Side-chain edits in a minibinder against 2-aminomuconate deaminase

The binder covers one face of a helix, along with the neighbouring loops, on 2-aminomuconate deaminase from Xanthomonadaceae. It is an 89-residue minibinder that meets this surface with side chains from four strands. All structures and binding effects described here are computational predictions, not measurements.

Target sequence: MAERGIEVPGAPTPVGHYPHARRVGDLLYISGAGPRDAASNSVPGNVVDAGGNVIDHDITAQWHSVIGNIELVLTYCGLGWADVVDVTVFLTDYARDFTTYNALWAAQFPSIPDAPCRTTMEVSRLPGPIHIELKVIAQFPTGA

Starting binder sequence: MVKLVYVSSKNGSVYAFLRDDKGRFISVYVEGDSVTVQTSIPSLTKENVEVERDGDYIIIRIKEKKGTYVVVYRLDKEPEDPEDYNVPN

Backbone model:
Amino acid sequence: MAERGIEVPGAPTPVGHYPHARRVGDLLYISGAGPRDAASNSVPGNVVDAGGNVIDHDITAQWHSVIGNIELVLTYCGLGWADVVDVTVFLTDYARDFTTYNALWAAQFPSIPDAPCRTTMEVSRLPGPIHIELKVIAQFPTGA
Amino acid sequence: MVKLVYVSSKNGSVYAFLRDDKGRFISVYVEGDSVTVQTSIPSLTKENVEVERDGDYIIIRIKEKKGTYVVVYRLDKEPEDPEDYNVPN
Repeated sequence: MAERGIEVPGAPTPVGHYPHARRVGDLLYISGAGPRDAASNSVPGNVVDAGGNVIDHDITAQWHSVIGNIELVLTYCGLGWADVVDVTVFLTDYARDFTTYNALWAAQFPSIPDAPCRTTMEVSRLPGPIHIELKVIAQFPTGA
Repeated sequence: MVKLVYVSSKNGSVYAFLRDDKGRFISVYVEGDSVTVQTSIPSLTKENVEVERDGDYIIIRIKEKKGTYVVVYRLDKEPEDPEDYNVPN
């Protein structure tokens, strides 16, 4: 039986009807996390023209923002990045951003035997003016 | 000790991401007159962070018990992996 949804203070307010995370047995399912800044609702590194169109972005800034947003959820649940077992990565511009993202991934998870499983894909669109989103599953330590 | 991991600016906005020696993070996002701070450090709040513009530079001061960590960033610089700008005050 799944526990009730978890709301994490300080993490970006969900844009829809979903919690930041749900625990099912020993697994923590974290909702897809984008780079939106919790207070400003802006996306770090985006360049917006007079018409409100995003005309440039900074995938490194977005990556770090996503990492911070997920880390707030992990920490709130008593977990860390070492407890993450699976990550799905969604990009909106694979050709432009993959090489930079892949280097950032390696910096976050430098030990291959300890790294989470990974899937990377390109999607046509993500919610909001973002270029990367991560779906994360973590595991609570045995005997905890 | 806090260490700068990444800083960049676009269109006058500045984003900085830092980590302490325990791996906890601080992020500071400056957009116009607005300053946003997120952190996994329990004792650190928005009140511990000051942002100042001095000519072409943005100065971000993070005040903690052991001292003040300072980021100095030149606004007209292209985004890149920054060197450590830890300057004691």

In the starting model, binder residues Y6, Y15, F17 and F25 lie along the target helix from T60 to L72, and binder R19 pairs with target E71. The binder's S8, K10, Y29, E31 and T36 meet the target's loops, while its Q38 reaches both loop and helix. Each trial edits the best design so far and is compared with it.

Trial 1. S40A removes the hydroxyl from a binder loop residue that only grazes target E71, L72 and T75. The predicted consequence is that binding improves, and the edit is carried forward. Alanine makes equally faint contact, but the backbone of binder F25 gains a hydrogen bond to target E71. The benefit may come from a small change in how this region settles against the helix.

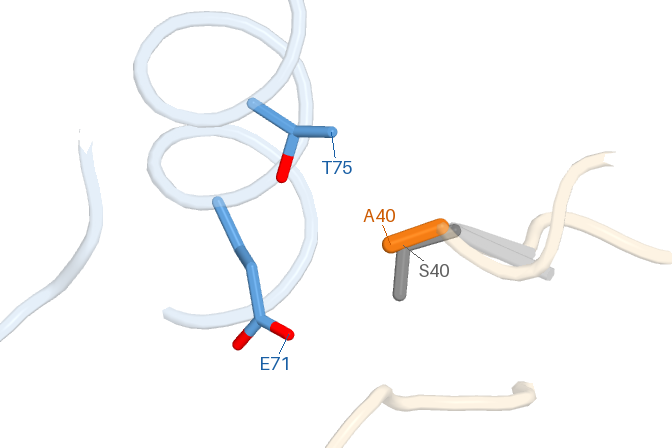
Binder edit S40A near target E71 and T75, with the old side chain in gray, the new one in orange and target residues in blue. In every panel, a dashed line is a polar contact in that particular model; the text counts only contacts that most of the models share.

Trial 2. F25M replaces a ring on the binder's third strand that rests against target G68, E71 and L72. The edit is predicted to destabilize the complex and is not kept. Methionine retains the contacts with G68 and E71, including the backbone hydrogen bond, but loses L72. A flat ring probably covers the shallow surface around the glycine better than a narrow, flexible chain does.

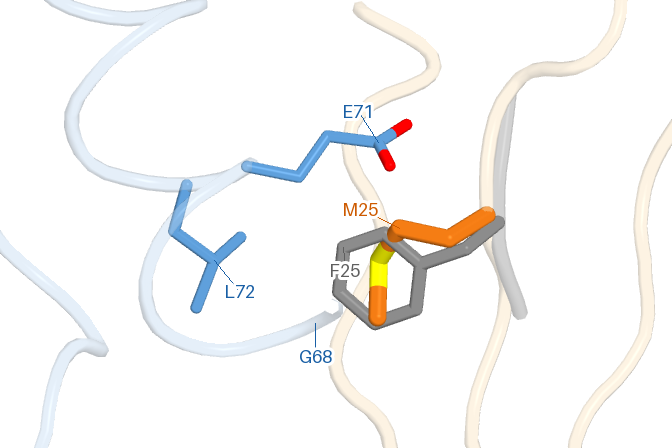
Binder edit F25M with target G68, E71 and L72.

Trial 3. F25R puts a charged side chain in place of the same ring over target G68, E71 and L72. For this edit, computed binding is far lower, so phenylalanine stays. Arginine leaves G68 and L72, lies against target I67 and E71, and hydrogen-bonds to target H64 and Q108. Binder Y15 also loses target A61 and S65, which binder F17 now touches. The new polar bonds apparently cannot repay the loss of nonpolar cover and the disturbance nearby.

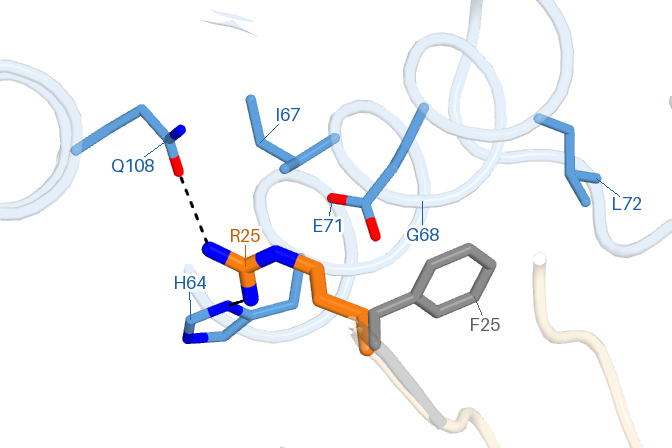
Binder edit F25R with target H64, I67, G68, E71, L72 and Q108.

Trial 4. F17I changes the second-strand binder residue that leans on target H64. This variant is predicted to bind far more loosely and is set aside. Isoleucine still touches H64, but binder Y6 and S8 lose their hold on target D58, and binder K10 shifts from target V47 to D58. A branched aliphatic side chain may seat against histidine differently from a ring, with effects that spread along the sheet.

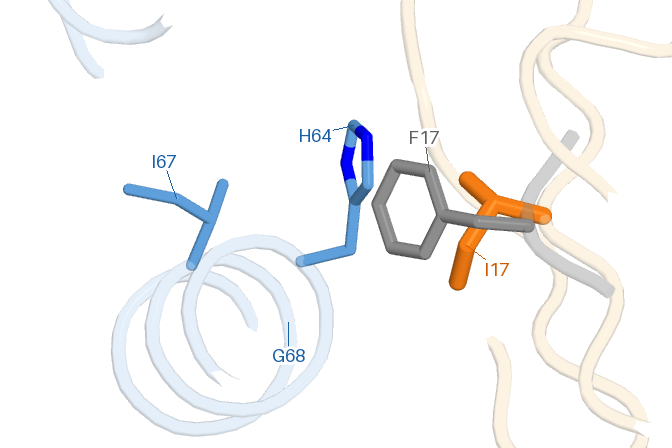
Binder edit F17I with target H64, I67 and G68.

Trial 5. S8R lengthens a first-strand binder residue whose hydroxyl hydrogen-bonds to target D58. Binding worsens in the prediction, and serine is retained. Despite its complementary charge, arginine hardly engages D58, and the hydrogen bond disappears. The aspartate probably sits too close to the strand for so long a side chain to pair with it.

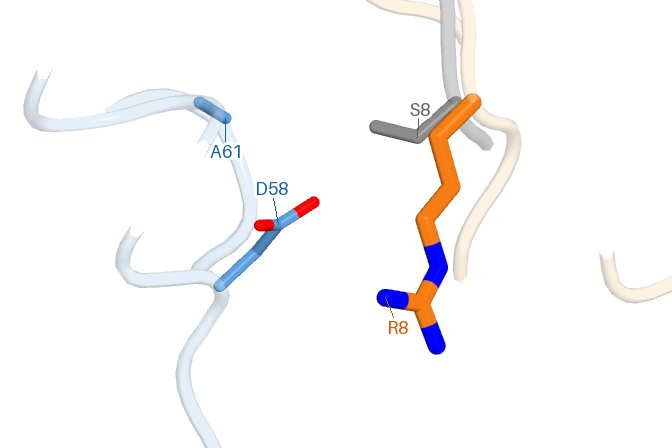
Binder edit S8R with target D58 and A61.

Trial 6. F17W enlarges the binder ring that contacts target H64. The edit leaves the modelled stability of the complex about unchanged and is not adopted. Tryptophan keeps that contact, hydrogen-bonds to the H64 backbone and reaches target I67, while binder R19 gains a bond to target Q108. Taken with the isoleucine result, this suggests that an aromatic ring matters here and that extra reach adds little.

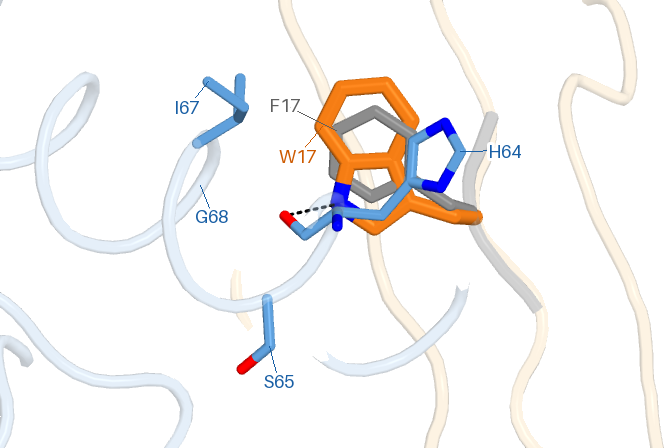
Binder edit F17W with target H64, S65, I67 and G68.

Trial 7. T36S and V72R are made together. In the best design so far, binder T36 on the fourth strand sits against target D37 and A39, while binder V72 on the seventh has no persistent target contact. For this pair, predicted binding is higher, and both edits are carried forward. Serine trades those contacts for a hydrogen bond to D37, and arginine does not engage the target. Elsewhere, binder Y29 loses target S42, and binder Q38 loses its bond to target G10. A less crowded hydroxyl may suit the aspartate, but neither edit can be credited alone.

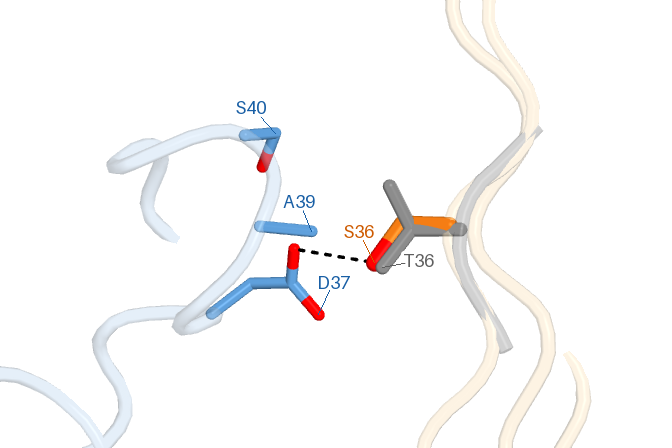
Binder edit T36S with target D37, A39 and S40.

Trial 8. T39S removes a methyl group from a fourth-strand binder residue that only brushes target L72. The variant is expected to bind much like the best design so far, and threonine stays. Serine is just as peripheral, although binder Q38 regains its bond to the backbone of target G10. The methyl group seems to contribute little to the interface.

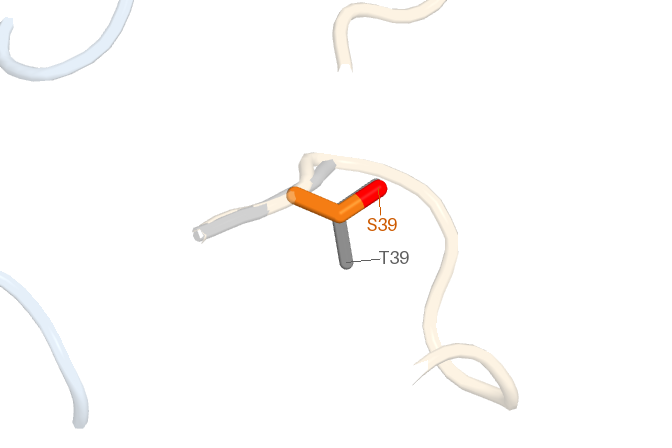
Binder edit T39S, with no target residue close enough to be drawn.

Trial 9. Y73K replaces a tyrosine on the binder's seventh strand that has no lasting contact with the target. Predicted binding improves, and the edit joins S40A, T36S and V72R. Lysine makes no lasting contact either, so the contacts do not explain the gain.

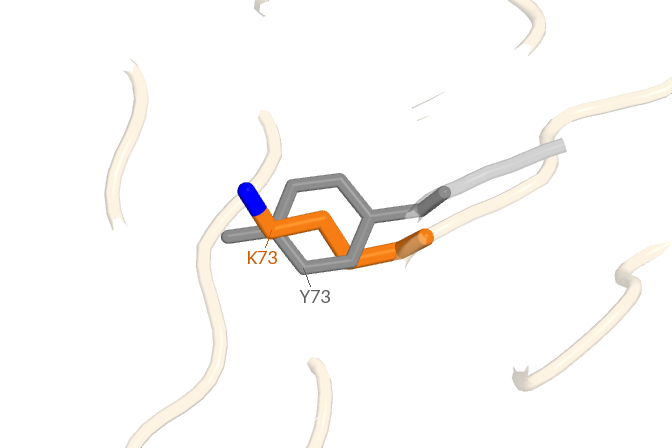
Binder edit Y73K, with no target residue close enough to be drawn.

Trial 10. R19H and Q38F alter the binder's second and fourth strands. At this stage R19 forms a salt bridge with target E71 and a hydrogen bond to target Q108, while Q38 bonds to target N69 and the backbone of target G10. The pair is predicted to destabilize the complex greatly and is dropped. The binder can no longer be placed reliably, so no new contacts can be assigned. Histidine is shorter than arginine and mostly neutral, and the phenylalanine ring cannot replace the glutamine's hydrogen bonds. Either edit, or both, could be responsible.

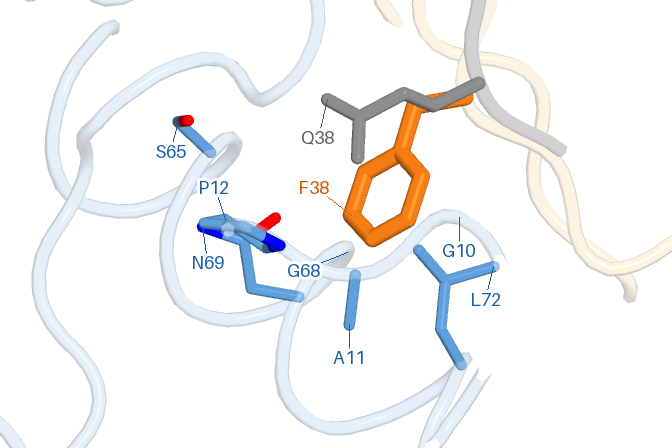
Binder edit Q38F, laid onto the earlier design's pose, with target residues including G10, P12, N69 and L72.

Trial 11. A40M extends the binder loop residue that skims target E71, L72 and T75. For this edit, modelled binding is lower, and alanine remains. Methionine makes fuller contact with E71 and T75, but binder F25 loses its backbone bond to target E71, binder R19 its bond to target Q108, and binder Y15 its packing against target S65. The added bulk probably nudges the sheet away from its preferred seat.

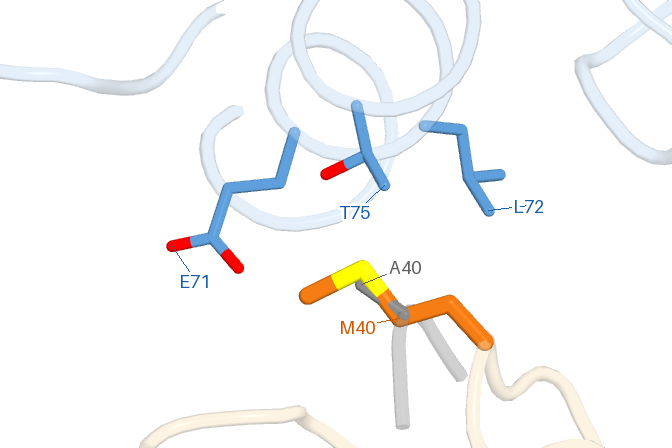
Binder edit A40M with target E71, L72 and T75.

Trial 12. S8N and Q38H change the binder serine that bonds to target D58 and the binder glutamine that bonds to target G10 and N69. The variant is predicted to bind about as tightly as the best design so far, and neither edit is kept. Asparagine preserves the D58 bond, while histidine turns to bond with target D37 and touch target A38. Both sites seem to accept another compact polar residue, though opposing effects could be cancelling.

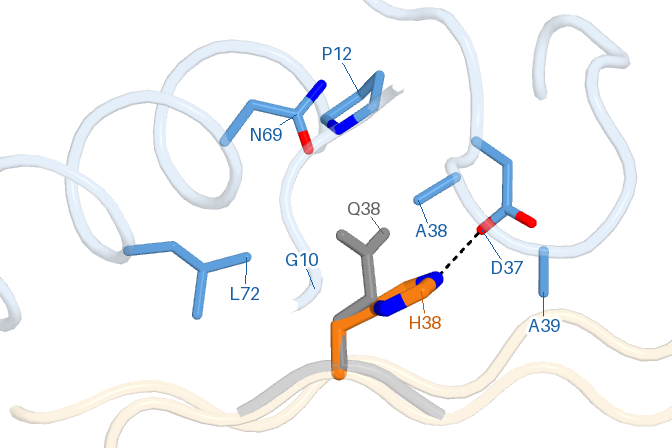
Binder edit Q38H with target residues including G10, D37, A38 and N69.

Trial 13. S36A removes the binder hydroxyl that hydrogen-bonds to target D37. The computed consequence is that binding worsens, so serine is retained. Alanine lies against target A39 and S40 instead, and binder R19 loses its bond to target Q108. Nonpolar contact with this loop appears to be a poor substitute for a hydrogen bond to its aspartate.

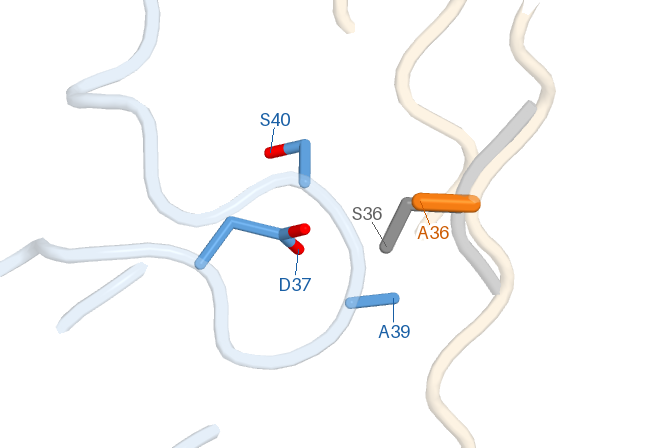
Binder edit S36A with target D37, A39 and S40.

Trial 14. R19D and E31D place aspartates on the binder's second and third strands, where R19 engages target E71 and Q108 and E31 hydrogen-bonds to target S42. Together they strongly destabilize the predicted complex and are rejected. No dependable binding arrangement emerges. Aspartate at position 19 would plausibly repel E71, and the shorter acid at position 31 might fall short of S42, but this trial cannot separate the two effects.

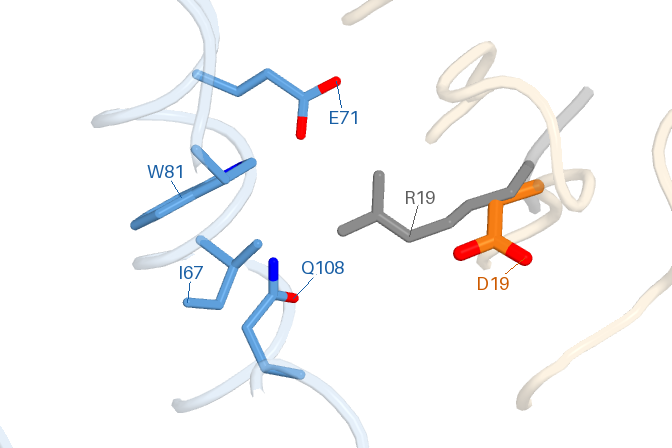
Binder edit R19D, laid onto the earlier design's pose, with target I67, E71, W81 and Q108.

Trial 15. R19E, made alone, reverses the charge of the binder residue that pairs with target E71 and bonds to target Q108. For this edit, predicted binding is far lower, and arginine stays. The binder's position on the target is again uncertain, which shows that a change at position 19 is enough to unsettle the model. All three variants lacking this arginine fare badly, consistent with a need for a long, positively charged partner for E71.

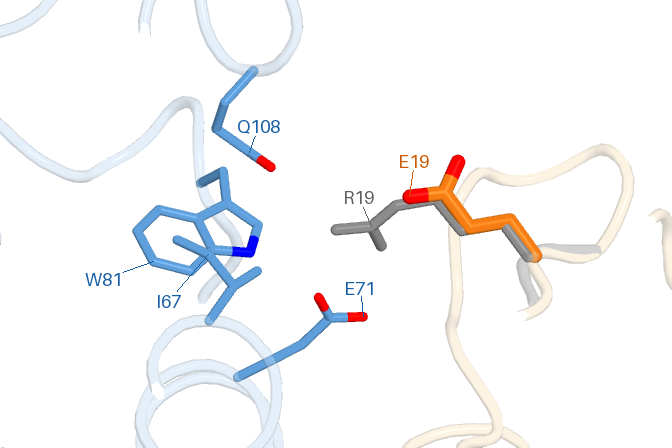
Binder edit R19E, laid onto the earlier design's pose, with target I67, E71, W81 and Q108.

Trial 16. Y29W widens a ring on the binder's third strand that rests on target loop residues D37, S42 and P44. The variant is expected to bind much as the best design so far does, and it is not taken forward. Tryptophan keeps D37 and P44, adds target G45 and hydrogen-bonds to S42, while binder R19 loses its bond to target Q108. This loop seems to accommodate either ring, with no net benefit from the larger one.

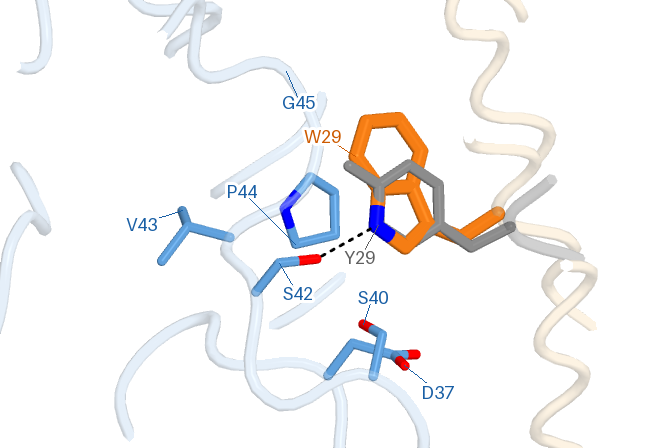
Binder edit Y29W with target residues including D37, S42, P44 and G45.

The best design overall is the one from trial 9, which carries S40A, T36S, V72R and Y73K. Its predicted binding is far better than that of the start, and its interface is modelled with confidence.

Final binder sequence: MVKLVYVSSKNGSVYAFLRDDKGRFISVYVEGDSVSVQTAIPSLTKENVEVERDGDYIIIRIKEKKGTYVVRKRLDKEPEDPEDYNVPN

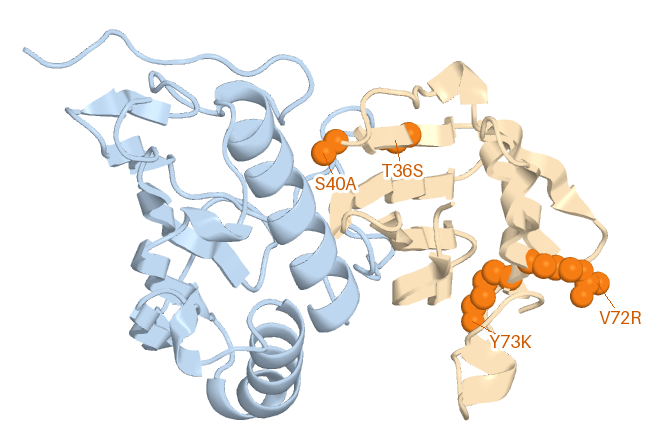
The whole final complex, with the target in pale blue, the binder in pale orange and the side chains that differ from the start as orange spheres.

Against the target helix, the predictions favor a binder with arginine at position 19 facing target E71, phenylalanine at 25 over target G68 and L72, and an aromatic ring at 17 beside target H64. Binder Y6 and Y15 also line this helix, and binder K10 pairs with target D56, though none of these is varied. Against the loops, the predictions favor short hydrogen-bond donors at binder positions 8 and 36, facing target D58 and D37, and accept either tyrosine or tryptophan at 29. Glutamine at binder position 38 links loop and helix, and histidine appears tolerable there alongside S8N.

At the edge of the interface, alanine is the preferred residue among those tried at binder position 40. Away from it, lysine at 73 is favored for reasons the contacts do not reveal, and arginine at 72 is supported only together with T36S. The changes to avoid in the binder are an acid at 19, loss of the ring at 17 or 25, a long side chain at 8 or 40, and loss of the hydroxyl at 36.